# Nanobody edits against a bacterial acyl carrier protein

Target, a bacterial acyl carrier protein: MAEIKDKIRSFIVEDFLFGDDQGLEDTTSFLDEGIIDSTGMLELISFLEEQFSIEIADDEMVPENLDSISNVLSFLNRKLGSD

Starting nanobody, numbered sequentially along the chain: QVQLVESGGGLVQPGGSLRLSCAASGSIFRVLIRGWYRQAPGKQRELVAHIVGLSMPVYADSVKGRFTISRDNAKNTVYLQMNSLKPEDTAVYYCNEIRSKRPGGPIELRDLEDSWGQGTQVTVSS

Predicted complex (target, then binder):
């Protein structure tokens, strides 16, 4: 899980924060803080699907699964644990 | 082909409200984002509100708390309720979809296409 968290955090910092990770906590809201916009959410989803070999259904595209590092980790834990 | 038809634009006084509708027809493509952009004269087109997937709304900061996007899946229609309108909201409002050419499976960014409506004028003036 720590390695997965590091991959997610690095993607957010590099692709949406331009290398600046100040103020990014595990519970920081991507949408409320304006870190990720609508097309950015598709970029995040595509990254997760590719990196972890999963498919994210349209009804799984919800803030509870995707709106923070913690949400993404909990979501991935459920998707990968269901194997 | 996808056809996007906007309605509900018009002239309104500051503080007023309008409701925009966008009906989609003709596509079997997977729709990943639906919503609205706007463009004022001499300005770049900007995001107003999108729904990602089935129910994840994303708003521009300038409209948060005043505009609400919603979707009627049975009618293939997205709505923009615009309250507390200001002169700065004057623009042509465009319905937009981002679709995948693939009907399912993982999202490939290179397969994404934009579709645009013709636009509807919203004018907020005293």
């Amino acid at each position: 899980m720590a390695e997965i968290k590091d991959k997610i955090r690095s993607f957010i910092v590099e692709d949406f924060l331009f290398g600046d990770d100040q103020g990014l906590e595990d519970t920081t809201s991507f949408l409320d803080e304006g870190i990720i916009d609508s097309t950015g959410m598709l970029e995040l989803i595509s990254f997760l699907e590719e990196q972890f070999s999963i498919e994210i259904a349209d009804d799984e595209m919800v803030p509870e699964n995707l709106d923070s590092i913690s949400n993404v980790l909990s979501f991935l834990n459920r998707k990968l644990g269901s194997d | 082909q996808v056809q996007l038809v906007e309605s509900g634009g018009g002239l309104v006084q500051p503080g007023g409200s309008l409701r925009l509708s966008c009906a989609a027809s003709g596509s079997i493509f997977r729709v990943l984002i639906r919503g609205w952009y706007r463009q004022a004269p001499g300005k770049q087109r900007e995001l107003v509100a999108h729904i990602v997937g089935l129910s994840m709304p994303v708003y521009a900061d300038s409209v948060k708390g005043r505009f609400t996007i919603s979707r009627d899946n049975a009618k293939n229609t997205v709505y923009l309720q615009m309250n507390s309108l200001k002169p700065e909201d004057t623009a042509v409002y465009y319905c937009n979809e981002i679709r995948s050419k693939r009907p399912g499976g993982p999202i490939e960014l290179r397969d994404l296409e934009d579709s645009w409506g013709q636009g509807t004028q919203v004018t907020v003036s005293s």

All structures and binding effects described here were predicted by computation, and none is an experimental result.

## G53->L/V58->Y/G104->L

In the binder's CDR2, G53 grazed target D58 and M61, while V58 rested against target L31, D37 and S38. G104 in CDR3 had no lasting contact. The mutant scored far below the starting design, which remained the incumbent. No reliable pose emerged. Every edit added bulk, so crowding was plausible, but none could be singled out.

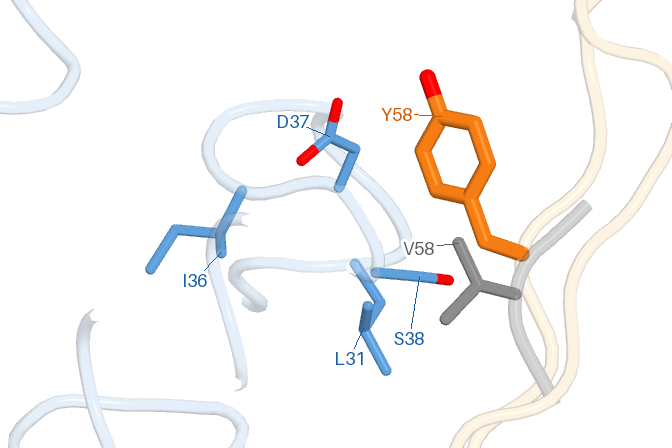
V58->Y beside target L31, I36, D37 and S38, with the old side chain gray, the new one orange and target residues blue. These views use one predicted model apiece and draw its polar contacts as dashes; only those that persist from model to model count as bonds in the text.

## G105->D/L109->A

Both edits lay in CDR3, where G105 brushed target E55 and L109 leaned on the helical target residues E43 and S46. Predicted affinity decreased sharply. Neither replacement held a steady contact, and binder P106 left target E49, although I107 reached target L42. Alanine was probably too short to replace leucine, and aspartate may have been repelled by E55.

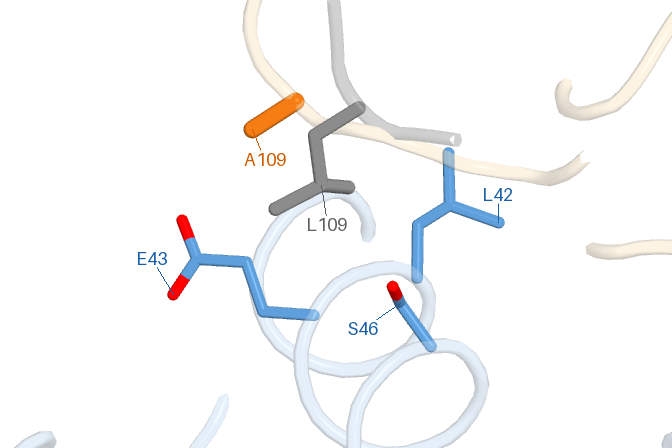
L109->A with target L42, E43 and S46.

## P57->L

P57 in CDR2 made only glancing contact with target L31. With leucine there, predicted affinity increased, and the mutant became the incumbent. L57 itself formed no lasting contact, but its neighbor M56 gained target L66, while binder V58 lost target S38. Removing proline's backbone constraint may have let the methionine settle further into a hydrophobic patch.

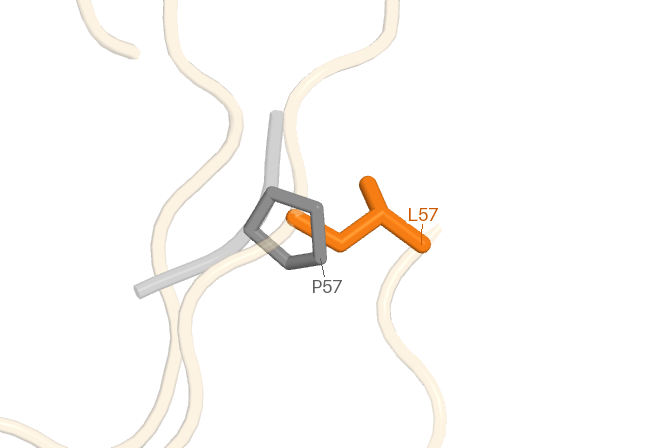
P57->L, with no target residue near enough to be drawn.

## V52->R

The CDR2 residue V52 sat against target S38. Its arginine mutant scored far below the incumbent and could not be placed with confidence. A long, charged side chain probably fitted poorly near the nonpolar target residues M41, L42 and I45.

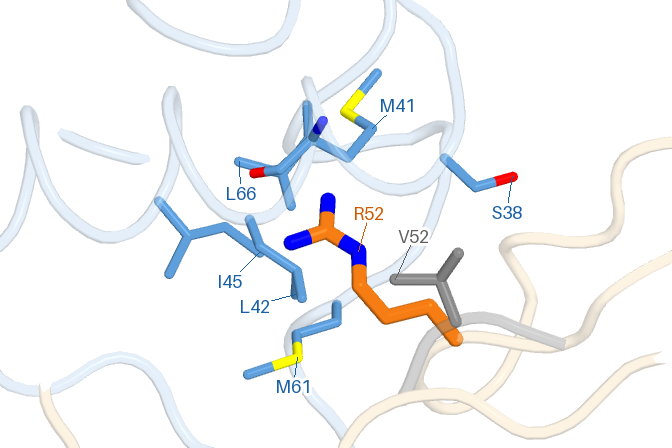
V52->R laid onto the earlier design's pose, with target S38, M41, L42, I45 and M61.

## R30->N/L32->I/P106->H

In CDR1, R30 formed a salt bridge with target D58 and L32 touched target L42. P106 in CDR3 lay against target E49 and E55. Predicted affinity was essentially unchanged, and the incumbent was retained.

N30 lost the bridge, I32 kept L42, and H106 met E49 and E50, hydrogen-bonding to the E49 backbone. Elsewhere, binder R102 paired with E49, S55 made a backbone hydrogen bond with target M61, and V52 reached target M41, while I33 lost target T39. Gains and losses may have cancelled.

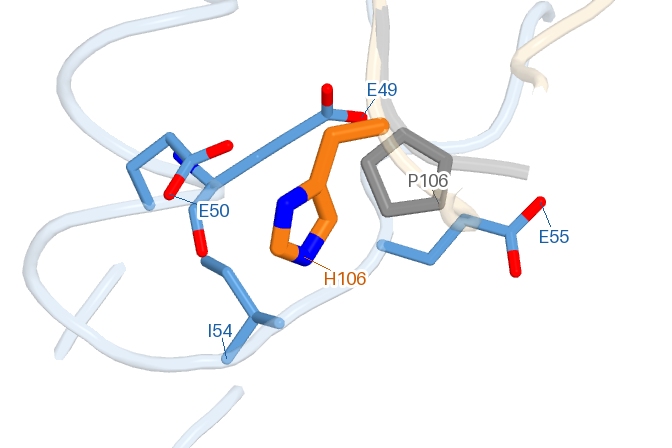
P106->H with target E49, E50, I54 and E55.

## L32->R

Binder L32, the CDR1 contact with target L42, was next changed alone. The mutant scored below the incumbent. R32 still touched L42 and added a salt bridge to target D58, so the contacts did not explain the decline. The cost of drawing a charge out of water beside a hydrophobic residue may have outweighed the new pairing.

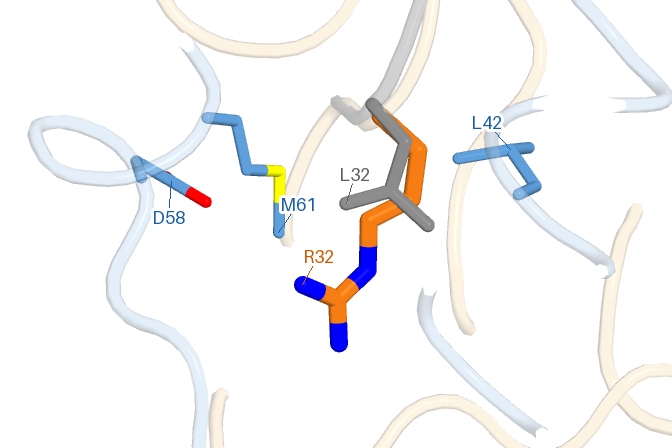
L32->R with target L42, D58 and M61.

## I33->Q

I33 in CDR1 covered target S38, T39 and L42. Glutamine brought a decrease in predicted affinity. It retained only S38, although binder V52 and I98 picked up L42 and V58 returned to S38. It apparently gave up isoleucine's packing without forming hydrogen bonds in exchange.

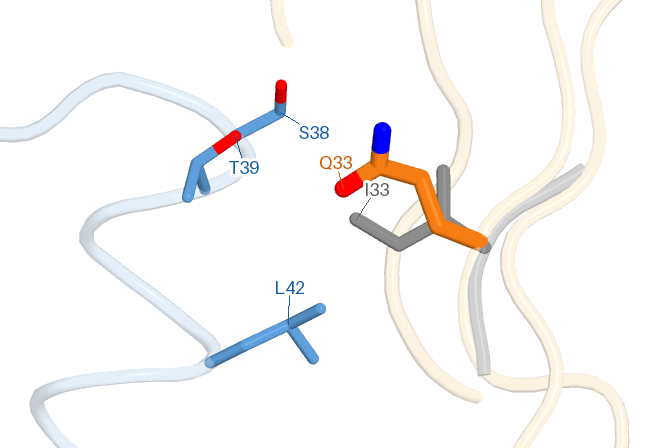
I33->Q with target S38, T39 and L42.

## L54->F/R99->S

L54 in CDR2 lay against target D58 and D59, whereas R99 in CDR3 had no steady partner. This mutant scored above the incumbent and replaced it. F54 contacted target D59 and V62, and the backbones of both F54 and binder S55 hydrogen-bonded to that of target M61. Closer main-chain pairing was a plausible cause, although S99, still out of contact, could have contributed indirectly.

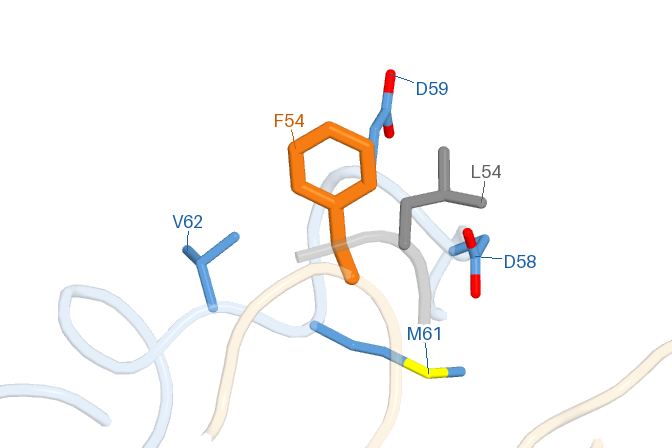
L54->F with target D58, D59, M61 and V62.

## R34->M/F54->E

R34 in CDR1 made no lasting target contact, while F54 touched target D59 and V62 and bonded to the M61 backbone. Predicted affinity decreased. M34 remained out of contact, and E54 lay against target D58 and D59, its backbone bond shifting to D58. Binder S55 and L32 lost M61, and L109 lost target L42, though V58 gained target L31. Placing a carboxylate beside aspartates was probably unfavorable, but its effect was not isolated.

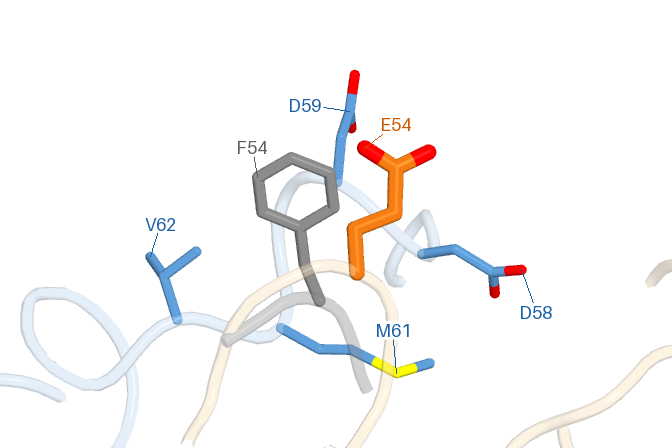
F54->E with target D58, D59, M61 and V62.

## I33->R/F54->A/G105->S

These edits spanned the CDRs. I33 covered target S38, T39 and L42, F54 met target D59, V62 and the M61 backbone, and the G105 backbone bonded to target E55. An increase in predicted affinity made this mutant the incumbent.

R33 hydrogen-bonded to S38 and T39, A54 paired with the backbones of target D58 and M61, and S105 rested on E55. Binder R30 gained E55 and a salt bridge to target E49, and V58 regained S38. Meanwhile L32 loosened from L42 and M61, and M56 left target L31. Well-placed polar bonds seemed to more than repay the lost packing, though no edit could be credited alone.

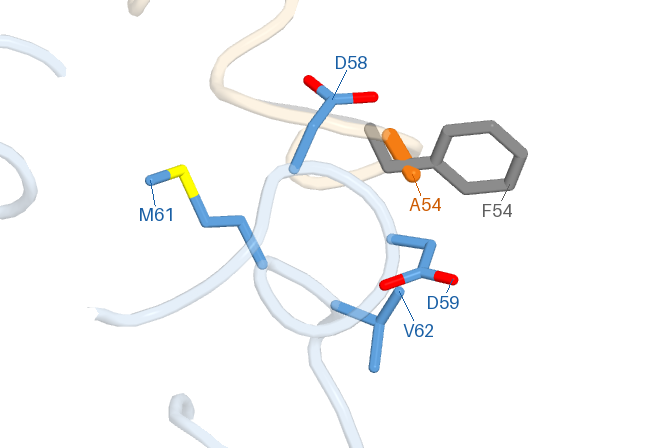
F54->A with target D58, D59, M61 and V62.

## G53->R

G53 in CDR2 skimmed target D58 and M61. The arginine mutant fell far below the incumbent in predicted affinity and yielded no dependable pose. Despite the acidic residues nearby, there was probably little room for a side chain where the two backbones approached, which would also fit the earlier mutant containing G53->L.

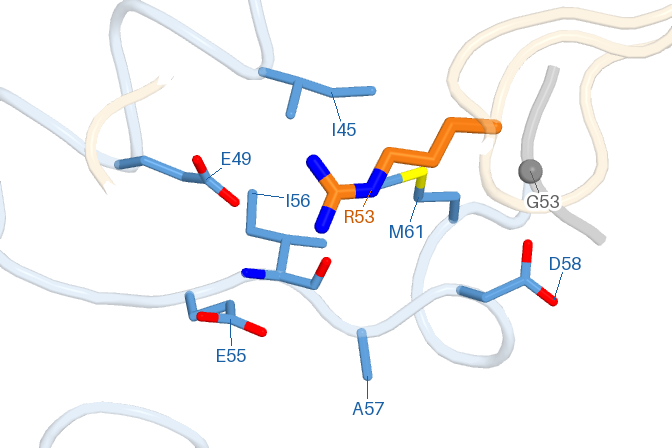
G53->R laid onto the earlier design's pose, with target I45, E49, I56, D58 and M61.

## P106->Y

P106 in CDR3 sat against target E49 and E50. A large decrease in predicted affinity followed its replacement. Y106 kept E49 and reached target S53 and I54, but binder R30 and S105 both lost target E55, and V58 lost target S38. New contacts from L32 and I98 to target L42, and from I107 to E49, did not compensate. Tyrosine's bulk may have displaced the loop, since the smaller histidine had been tolerated in another background.

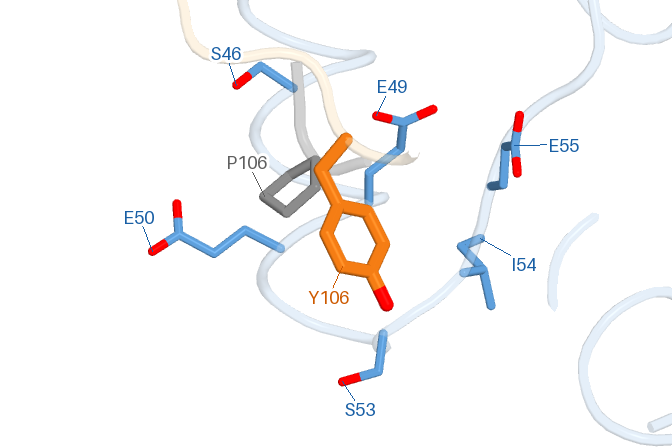
P106->Y with target E49, E50, S53, I54 and E55.

## L32->F

By this stage, L32 in CDR1 only grazed target L42 and M61. With phenylalanine, the design scored far below the incumbent. F32 settled on M61, and binder M56 and I98 gained target L31 and L42, respectively. However, S55 lost its backbone bond to M61, V58 left target S38, and I107 left target I45. The ring may have wedged the neighboring loops out of position.

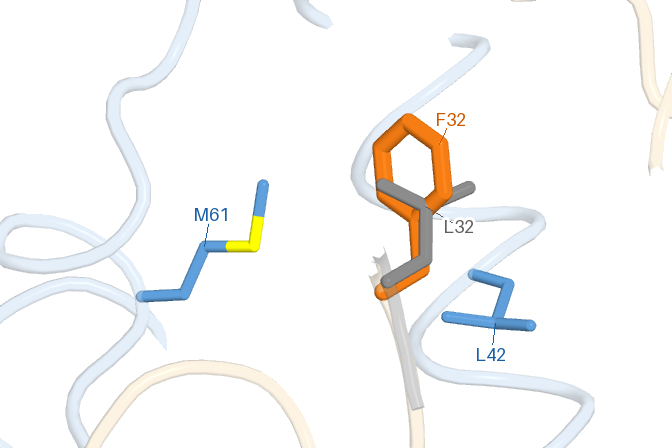
L32->F with target L42 and M61.

## R33->H/S105->I/L109->S

R33 in CDR1 hydrogen-bonded to target S38 and T39. In CDR3, S105 touched target E55 and L109 spanned target L42, E43 and S46. Predicted affinity decreased steeply, and no confident pose was obtained. Histidine may have lacked arginine's reach, and serine leucine's nonpolar surface, but the effects of the edits could not be separated.

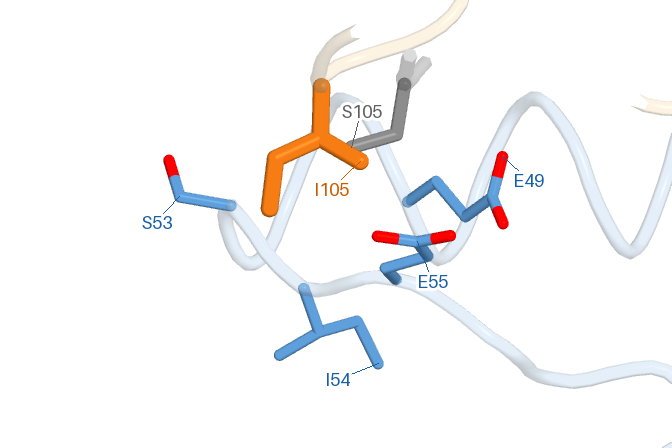
S105->I with target E49, S53, I54 and E55.

## V52->F/L109->N

V52 in CDR2 abutted target S38, and L109 in CDR3 lay across target L42, E43 and S46. The pair scored far below the incumbent. F52 extended to target M41 and L42, but N109 held no steady contact. Binder R33 gained L42 while losing its bond to target T39, and A54 lost its bond to target M61. Crowding by the ring, loss of the leucine, or both could have been responsible.

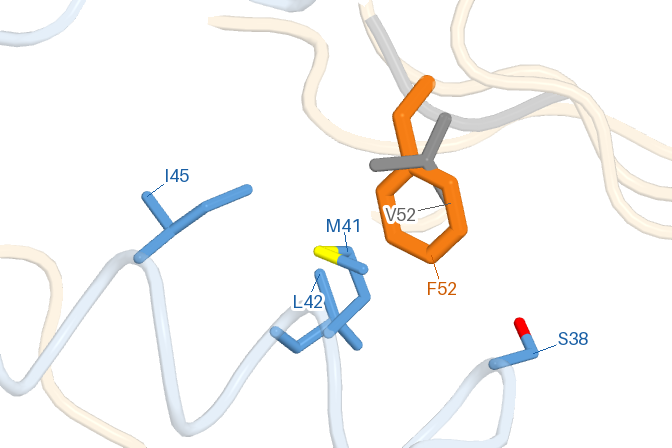
V52->F with target S38, M41, L42 and I45.

## V52->T/A54->S/I107->V

In CDR2, V52 touched target S38 and A54 paired with the target backbone at D58 and M61. I107 in CDR3 rested on target I45 and S46, with backbone bonds to S46 and E49. Predicted affinity decreased greatly, leaving no reliable pose to explain why. Although conservative, the edits together added hydroxyls and trimmed a hydrophobic contact, which may have been too much for a close fit.

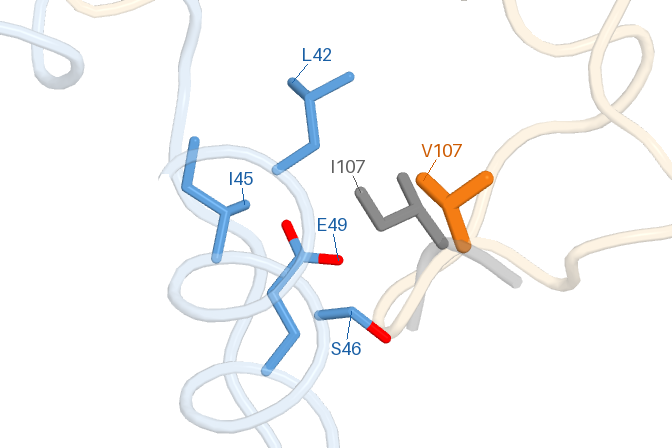
I107->V laid onto the earlier design's pose, with target L42, I45, S46 and E49.

## R30->V

R30 in CDR1 bridged to target E49, lay against target E55 and hydrogen-bonded to the backbone of target I56. The valine mutant scored far below the incumbent. V30 kept none of these contacts, and binder S105 also lost E55, although L32 gained target L42 and I107 packed against E49. Arginine's reach and charge appeared important here. Its earlier replacement by asparagine had been tolerated, but alongside other edits and before the E49 bridge formed.

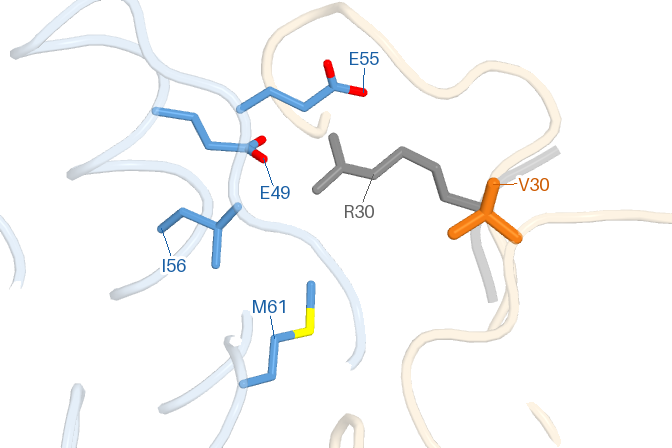
R30->V with target E49, E55, I56 and M61.

## R33->K/G53->P/L109->Q

R33 in CDR1 bonded to target S38 and T39, G53 in CDR2 brushed target D58 and M61, and L109 in CDR3 covered target L42, E43 and S46. The decrease in predicted affinity was large, and the pose was uncertain. Lysine offered fewer hydrogen-bond donors, proline restricted the backbone, and glutamine made a nonpolar contact polar; any of these could have contributed.

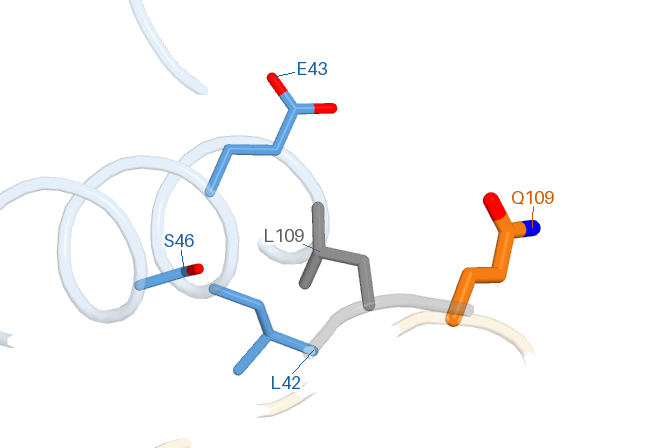
L109->Q laid onto the earlier design's pose, with target L42, E43 and S46.

## The resulting design and the target's preferences

The best design carried I33->R/L54->A/P57->L/R99->S/G105->S. It had a confidently modelled interface and scored far above the start in predicted affinity.

Final sequence: QVQLVESGGGLVQPGGSLRLSCAASGSIFRVLRRGWYRQAPGKQRELVAHIVGASMLVYADSVKGRFTISRDNAKNTVYLQMNSLKPEDTAVYYCNEISSKRPGSPIELRDLEDSWGQGTQVTVSS

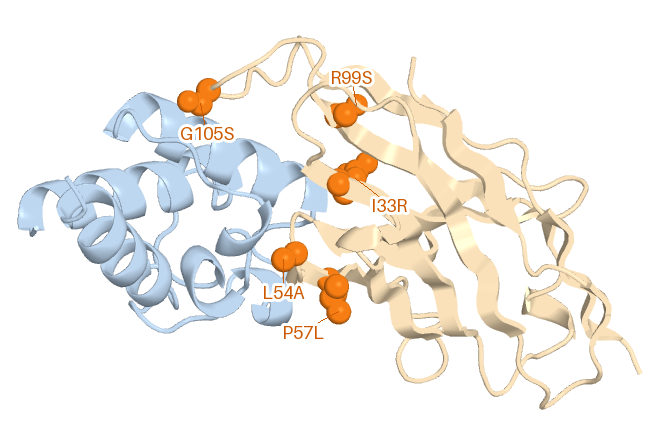
The whole final complex, with the target pale blue, the binder pale orange and side chains differing from the start as orange spheres.

The predictions favored a CDR2 able to pair its backbone with the target's: binder A54 with D58 and M61, and S55 with M61. That arrangement went with glycine at 53, valine at 52 and leucine rather than proline at 57. Binder M56 supplied a flexible hydrophobic side chain for target M41, M61, V62, P63 and L66. In CDR3, aliphatic I107 and L109 covered the target helix from L42 to S46, with compact S105 and P106 nearby. Every mutant replacing L109 scored far below its incumbent, though always with other edits present.

Positive charge was favored at particular sites: binder R30 at target E49, framework R71 at target D58, and R33 as a hydrogen-bond donor to target S38 and T39, with H50 also bonding to S38. The predictions argued against arginine at binder positions 32, 52 and 53, phenylalanine at 32, tyrosine at 106 and glutamine at 33. Less certainly, they disfavored acidic residues at 54 and 105, which faced the target's own carboxylates.